# Binder design review: response regulator transcription factor

The target is a response regulator transcription factor from unclassified Nitrospirota, possibly a single domain of it.

Target sequence: MSQIRVLLVDDSDMFLKVEERWLSKDPRVQIVGRTDSGQKAVEHVTRLSPDLVLMDVTIADMDGLETARKIKAKPGAPRIVLVTIETDASLRTEAYAIKVDGFLAKAQMSTDLLPLIQRLFPDS

Starting minibinder sequence: MIDELVEKYIDRFKERAKGLEPEQLSALKQNVKQILKKFEEKGNDDEEEIEKAALKFIDFFIKALKN

This is the structural model for those sequences.
């Protein structure tokens, strides 16, 4: 059975639980780690080798984008989906420049999170 | 006032929110408050857009925790 190993990065413990429960709707998803720090996220990527990092941009303003940049700089980088309270053109442009794999507003997660994962990790 | 709007938007879901533990409800209120503060910081006073974002987030939050 193919598993999608997911690292969650968010400084709200309750929102991490919300994310975990919503992601459990896709039975292929396995949460392999949780952290509230961009620096620890970089370390966890190395140690855990996740397939996907779901990361809140607001954990330290631009730290989330810098964290994504550092992770993407390595060969074999995981897919990265950024989560924000709201989207705007400037933040979206920066996310594209880093080549993240997805970008979600928190308000759109109920409609968009699972379809995005399906697109990134198709069952074929 | 932001706190009053947070209560107003959450109250529209009060039957669905009854099962939330105090910690869950507090986290929901905090997240909705952050959404409203972000609109205020950008100077966006479009009430329809603000309400839509808040209500969609509340719906998502409750669905995730109760399912």
């Amino acid at each position: 059975m193919s598993q999608i190993r997911v690292l969650l990065v968010d400084d709200s413990d309750m929102f991490l639980k919300v994310e975990e429960r919503w992601l459990s709707k896709d039975p292929r998803v396995q949460i392999v780690g949780r952290t509230d720090s961009g620096q620890k996220a970089v370390e966890h990527v190395t140690r855990l080798s996740p397939d996907l990092v779901l990361m809140d941009v607001t954990i330290a303003d631009m730290d989330g984008l810098e964290t994504a940049r550092k992770i993407k700089a390595k060969p074999g980088a995981p897919r990265i989906v950024l989560v924000t309270i709201e989207t705007d053109a400037s933040l979206r442009t920066e996310a594209y420049a880093i080549k993240v794999d997805g970008f979600l507003a928190k308000a759109q997660m109920s409609t968009d999170l699972l379809p995005l994962i399906q697109r990134l990790f198709p069952d074929s | 006032m932001i706190d009053e709007l947070v209560e107003k938007y959450i109250d529209r879901f009060k039957e669905r929110a009854k099962g939330l533990e105090p910690e869950q409800l507090s986290a929901l209120k905090q997240n909705v408050k952050q959404i409203l503060k972000k609109f205020e910081e950008k100077g966006n006073d479009d009430e329809e857009e603000i309400e839509k974002a808040a209500l969609k987030f509340i719906d998502f939050f409750i669905k995730a925790l109760k399912n």

Nothing here has been measured: all structures and outcomes are computed predictions.

## K42R

K42R, on helix 2 of the binder, appears to have no real effect on predicted binding. Arginine keeps the positive charge of lysine and spreads it over a broader group. Neither the starting design nor this candidate can be placed on the target with confidence, so there are no contacts to compare. The starting design remains the parent, the design on which the next edit is made.

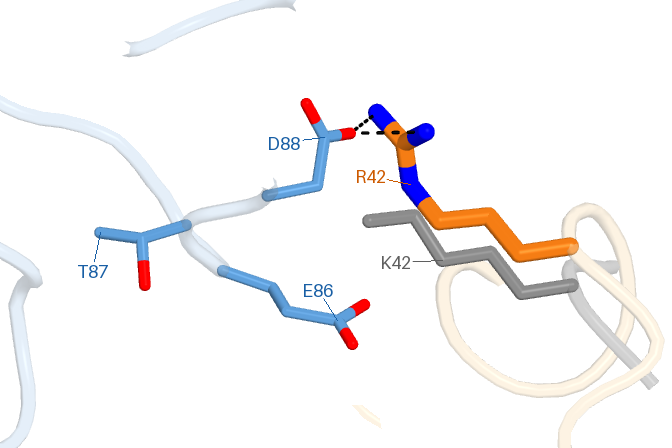
K42R with target E86, T87 and D88, showing the old side chain in gray, the new one in orange and target residues in blue. In every panel, a dashed line is a polar contact in that particular model; the text counts only contacts that most of the models share.

## A64S

The predicted binding outlook for A64S, on binder helix 3, is likely negative. Serine adds a hydroxyl to a small nonpolar side chain and generally favors a helix less than alanine does. Either property could matter, but neither design docks reliably enough to tell. A64 stays.

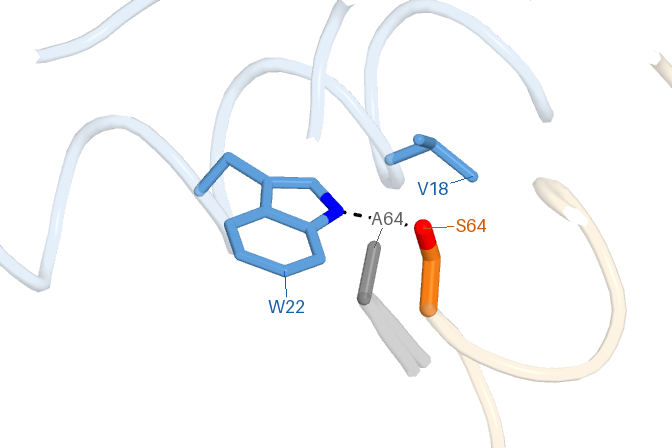
A64S with target V18 and W22.

## F60M

F60M against the parent: the predicted advantage goes to the parent. The edit trades a rigid aromatic ring on helix 3 for a flexible chain that is still hydrophobic. The binder's placement is uncertain before and after, so no particular contact accounts for the loss. F60 stays.

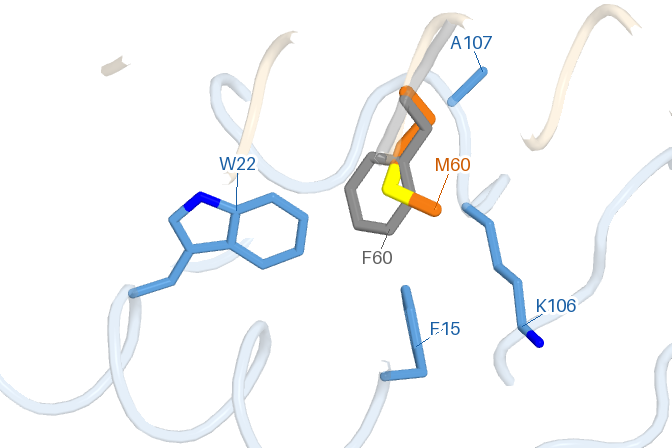
F60M, with the old binder laid onto the new pose, alongside target F15, W22, K106 and A107.

## N31F

In the computational screen, N31F is predicted to strengthen binding greatly. Where the parent has no dependable position on the target, this candidate takes up a defined one, with the new ring on helix 2 resting against target F15 and I85. These nonpolar side chains offer little to the small polar amide of asparagine. Phenylalanine can cover both, which plausibly anchors the binder. N31F is carried forward, and this candidate becomes the parent.

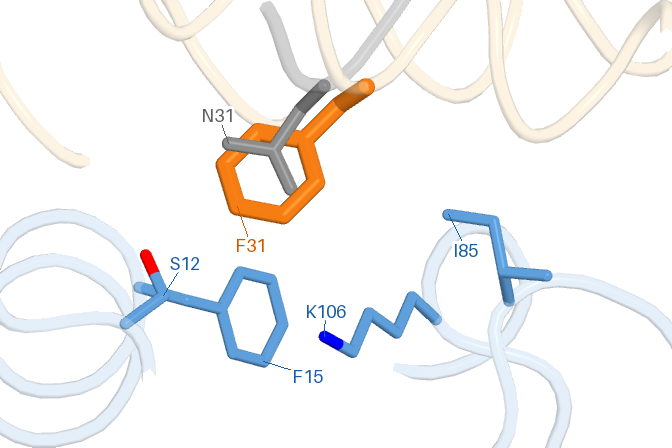
N31F with target S12, F15, I85 and K106.

## F60Y

With F60Y introduced, predicted affinity falls sharply. In the parent, F60 reaches from helix 3 into a largely hydrophobic patch made of target F15, V18, W22, M109 and S110. With tyrosine there, the complex is no longer well defined. The only addition is a hydroxyl at the tip of the ring, which may lack either room or a hydrogen-bond partner to offset its removal from water. The edit is dropped.

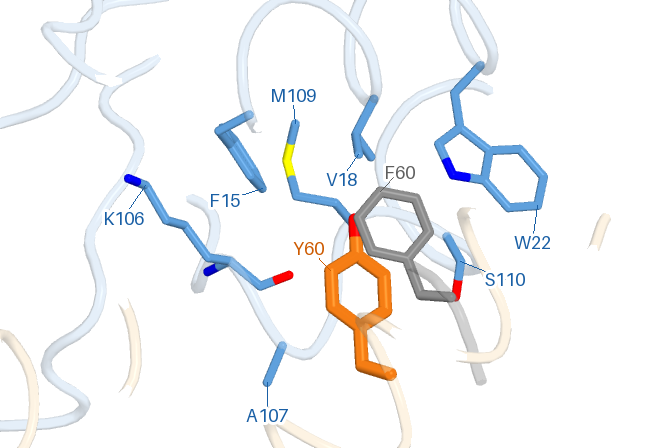
F60Y with target F15, V18, W22, M109 and S110 among the surrounding residues.

## L65W

L65W appears to impair modelled binding. Near the end of helix 3, L65 touches target V18. Tryptophan keeps that contact, extends to target M14, K17 and R21, and makes a backbone hydrogen bond to R21. Binder A64 also gains a backbone hydrogen bond to that arginine, and binder K63 meets target W22. These gains do not explain the loss, and they show that a broader interface need not be a better one. L65 stays.

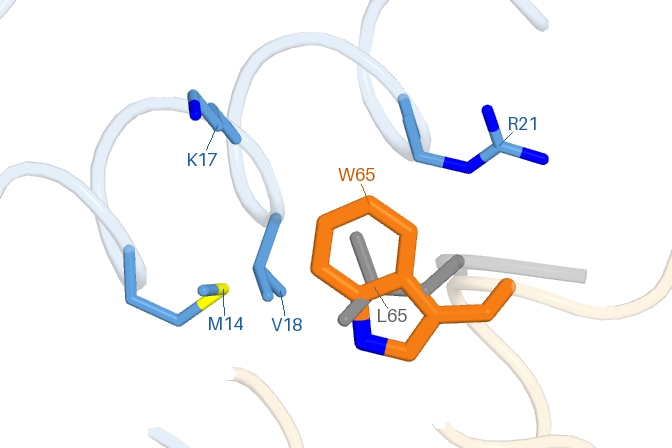
L65W with target M14, K17, V18 and R21.

## K38R

For K38R, the computed binding outlook is strongly negative. K38, on helix 2, lies against target E86 and forms a salt bridge with target D88, a natural match for this acidic loop. Arginine makes the same contacts, so they leave the drop unexplained. Positive charge alone is evidently not enough to stand in for this lysine, and the parent is kept.

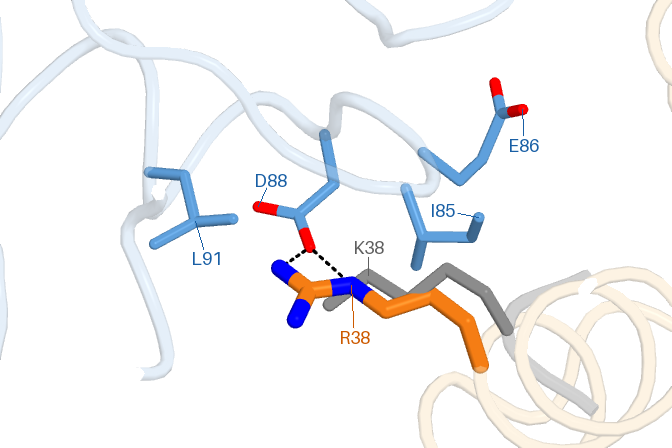
K38R with target I85, E86, D88 and L91.

## A64M

Between A64M and the parent, predicted binding favors the parent by a wide margin. Alanine touches only target V18, while methionine also reaches target W22 and S110.

Other contacts move as well. Binder F57 leaves target F15 for I85, and binder F60 picks up target A107. On helix 2, K38 loses its salt bridge to target D88, and K42 loses its hydrogen bond to the backbone of target T87. The longer side chain probably shifts the way the whole binder sits. The edit is dropped.

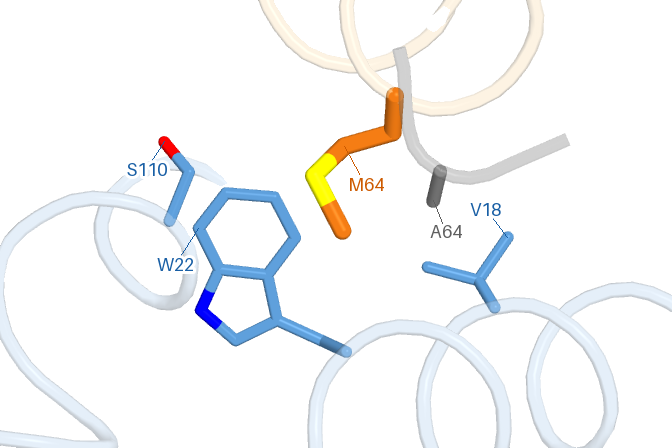
A64M with target V18, W22 and S110.

## A64I

The screen predicts that A64I weakens binding severely. Isoleucine keeps the contact with target V18 and adds W22, while binder F60 loses target W22 and gains A107. As with methionine, binder F57 moves from target F15 to I85, and binder K42 gives up its bond to the target T87 backbone. Similar disruption from a branched and an unbranched side chain suggests that bulk is the trouble for both. Alanine stays.

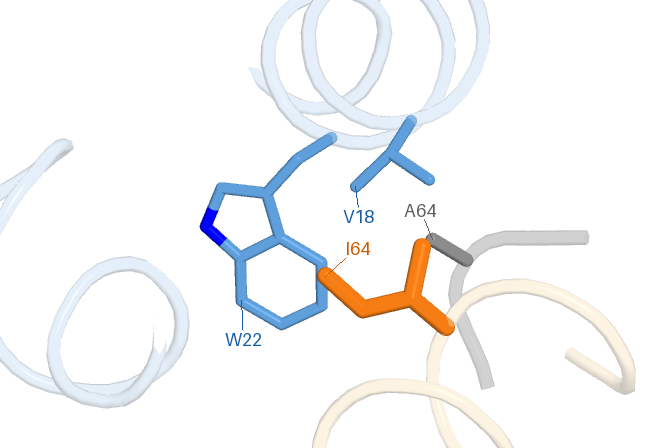
A64I with target V18 and W22.

## Q34V

Once Q34V is introduced, computed affinity drops steeply. Both glutamine and valine contact target I85 from helix 2, but the candidate lacks the salt bridge between binder K38, a turn further along, and target D88. Valine might seem the better partner for an isoleucine. However, it branches close to the backbone and suits a helix less well, which may disturb this stretch of the binder. Q34 stays.

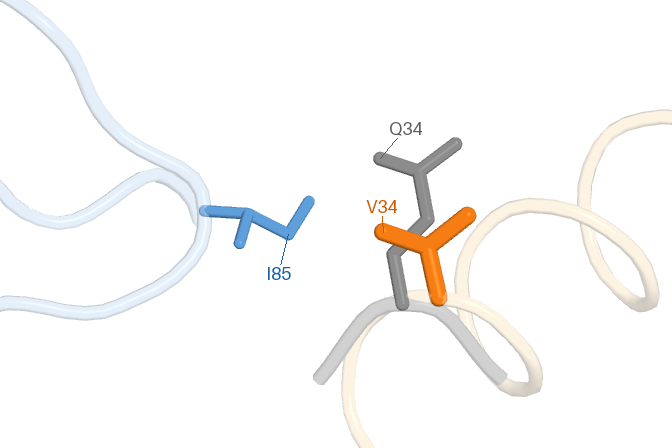
Q34V with target I85.

## F39G

F39G appears to leave predicted binding about where it is. The ring on helix 2 rests against target E86, which glycine only grazes. Binder K38 gains contact with target I85, and binder K56 with target T111. Meanwhile binder E23 loses target M14, binder F31 loses target I85, and K38 no longer pairs with target D88.

The changes may offset each other. The result also cautions against blaming earlier losses on that salt bridge alone. With no clear gain, the parent is kept.

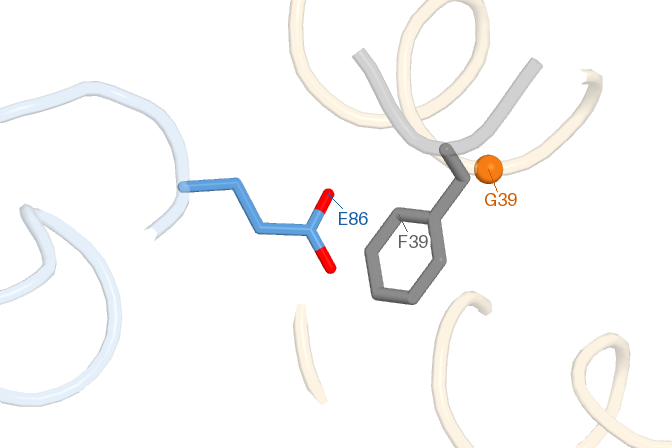
F39G with target E86.

## F60W

The modelled outlook for binding with F60W is strongly negative. Tryptophan meets the same target residues as phenylalanine: F15, V18, W22, M109 and S110. Across the interface, target I85 loses binder F31 and gains binder K38, but that exchange also occurs with F39G at no apparent cost. The contacts therefore give no clear cause. Since methionine and tyrosine also fare worse, the patch seems to prefer the size and shape of a plain phenyl ring. F60 stays.

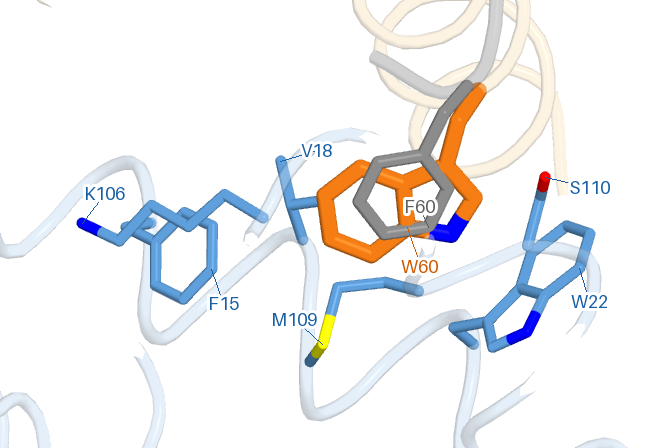
F60W with target F15, V18, W22, K106, M109 and S110.

## F31V

F31V against the parent: a large predicted advantage to the parent. Without the ring that spans target F15 and I85, the binder again has no reliable placement. Valine is hydrophobic but probably too short to cover that surface. Taken with the original asparagine, this suggests that position 31 needs reach as well as nonpolar character. F31 stays.

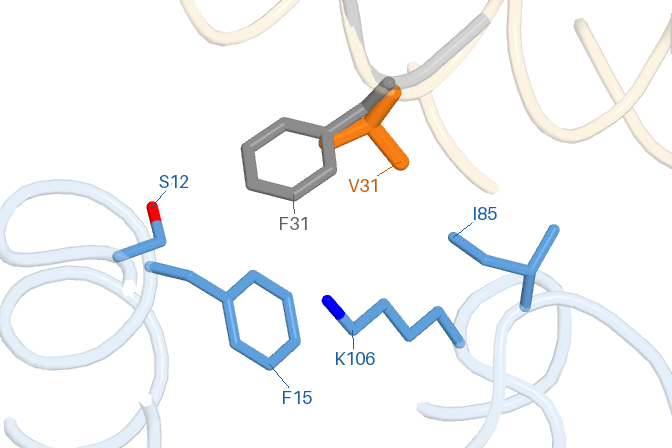
F31V with target S12, F15, I85 and K106.

## F57D

In the screen, F57D is predicted to weaken binding greatly. F57, on helix 3, sits against target F15, K106 and A107, and with aspartate the docking becomes uncertain. An acid could in principle pair with the target lysine, but losing the ring and putting a charge beside nonpolar groups probably costs much more. The edit is dropped.

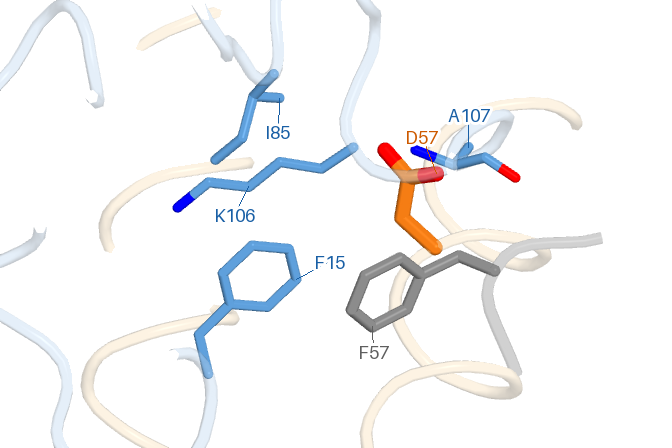
F57D with target F15, I85, K106 and A107.

## F57S

With F57S in place, expected affinity falls sharply. The ring's contacts with target F15, K106 and A107 again give way to a poorly defined complex. Serine is uncharged, so charge cannot be the whole difficulty at this position. Both substitutions remove a large hydrophobic surface, which is the likelier shared cause. F57 stays.

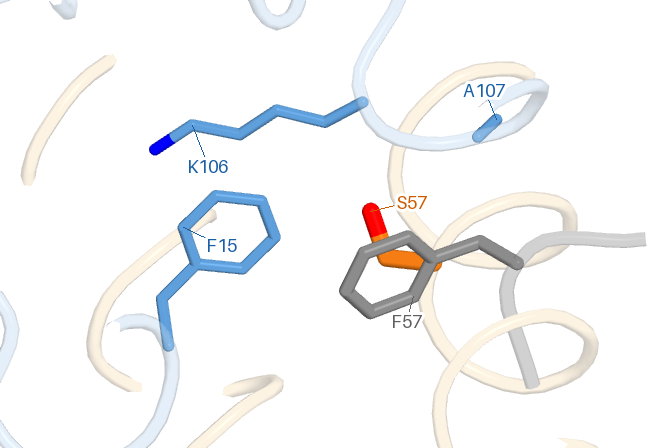
F57S with target F15, K106 and A107.

## F13Y

F13Y appears to improve predicted binding. Position 13 is on helix 1, and neither phenylalanine nor tyrosine makes lasting contact with the target. The gain at the interface is between binder K56 and target T111. The new hydroxyl may act indirectly, by adjusting how the binder's helices sit together, though F39G gains the same contact without a net benefit and the cause remains uncertain. F13Y is carried forward with N31F in the new parent.

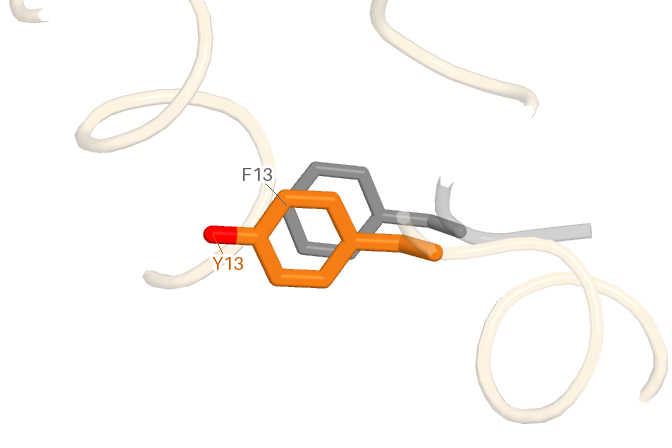
F13Y, with no target residue near enough to be drawn.

## Q30K

For Q30K, the predicted binding outlook is likely neutral. Although position 30 is next to F31 on helix 2, neither glutamine nor lysine engages the target consistently. Successive residues in a helix point in different directions, and the added charge presumably finds no partner. The parent is kept.

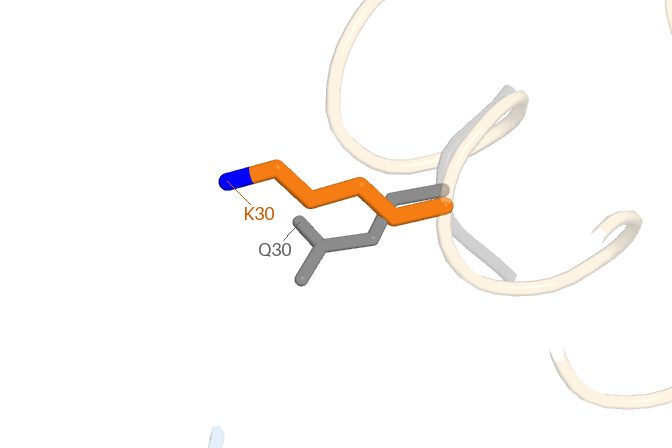
Q30K, with no target residue close enough to show.

## K56E

Set against the parent, K56E is at a disadvantage in computed binding. K56, on helix 3, lies along target A107 and T111 and hydrogen-bonds to T111. Glutamate only brushes A107, and binder K38 also loses its packing against target D88. Being shorter and unable to donate a hydrogen bond when charged, glutamate probably cannot reproduce what lysine does here. K56 stays.

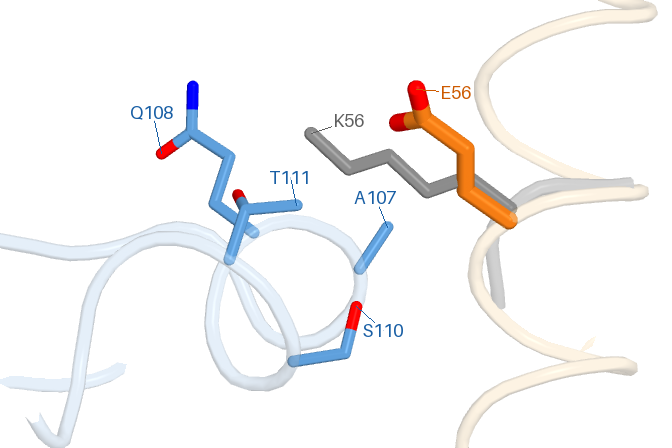
K56E with target A107, Q108, S110 and T111.

## A27L

The screen predicts much weaker binding for A27L. Alanine on helix 2 sits against target M14, and with leucine the binder can no longer be placed with confidence. Leucine is chemically compatible with methionine, so lack of room is the likely problem. The edit is dropped.

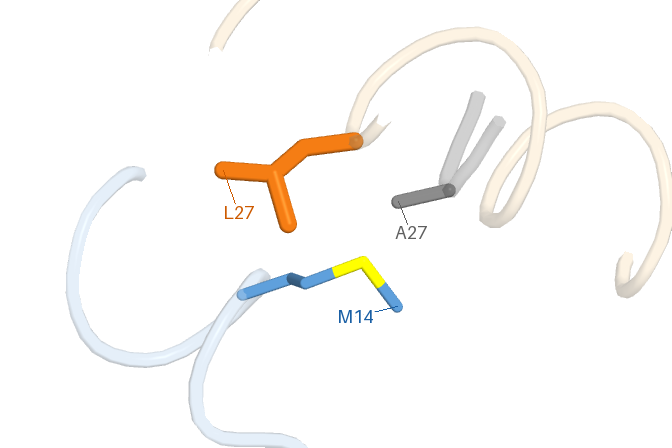
A27L with target M14.

## The design with N31F and F13Y

The best design overall carries N31F and F13Y. It has a confidently modelled interface and is predicted to bind far better than the starting design.

Final sequence: MIDELVEKYIDRYKERAKGLEPEQLSALKQFVKQILKKFEEKGNDDEEEIEKAALKFIDFFIKALKN

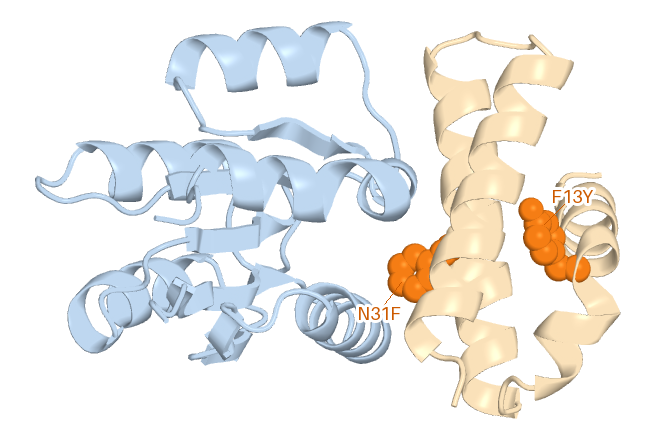
The whole final complex, with the target in pale blue, the binder in pale orange and the changed side chains, Y13 and F31, as orange spheres.

## What this target wants from a binder

The predictions favor an aromatic center presented by helices 2 and 3. Binder F31, F57 and F60 converge on target F15. F31 also covers target I85, F57 meets target K106 and A107, and F60 extends to target V18, W22, K106, M109 and S110. Phenylalanine is preferred over every alternative tried at these positions.

Beside that center, the predictions favor alanine at binder positions 27 and 64, facing target M14 and V18 respectively, and leucine over tryptophan at 65. Binder F61 adds packing on target M14 and V18, and binder I35 on target I85, though neither is tested by an edit.

At the polar edges, the favored design uses lysines: K38 pairs with target D88, K42 engages target E86 and the T87 backbone, and K56 hydrogen-bonds to target T111. In the binder, glutamine is preferred to valine at 34, and tyrosine to phenylalanine at 13, away from the interface. Positions 30 and 39 tolerate the edits tried.

The predictions argue against smaller side chains at binder positions 31 and 57, replacing the phenyl ring at 60, extra bulk at 27, 64 or 65, serine at 64, arginine at 38 and glutamate at 56. Neither a conservative substitution nor an added contact guarantees a better predicted fit.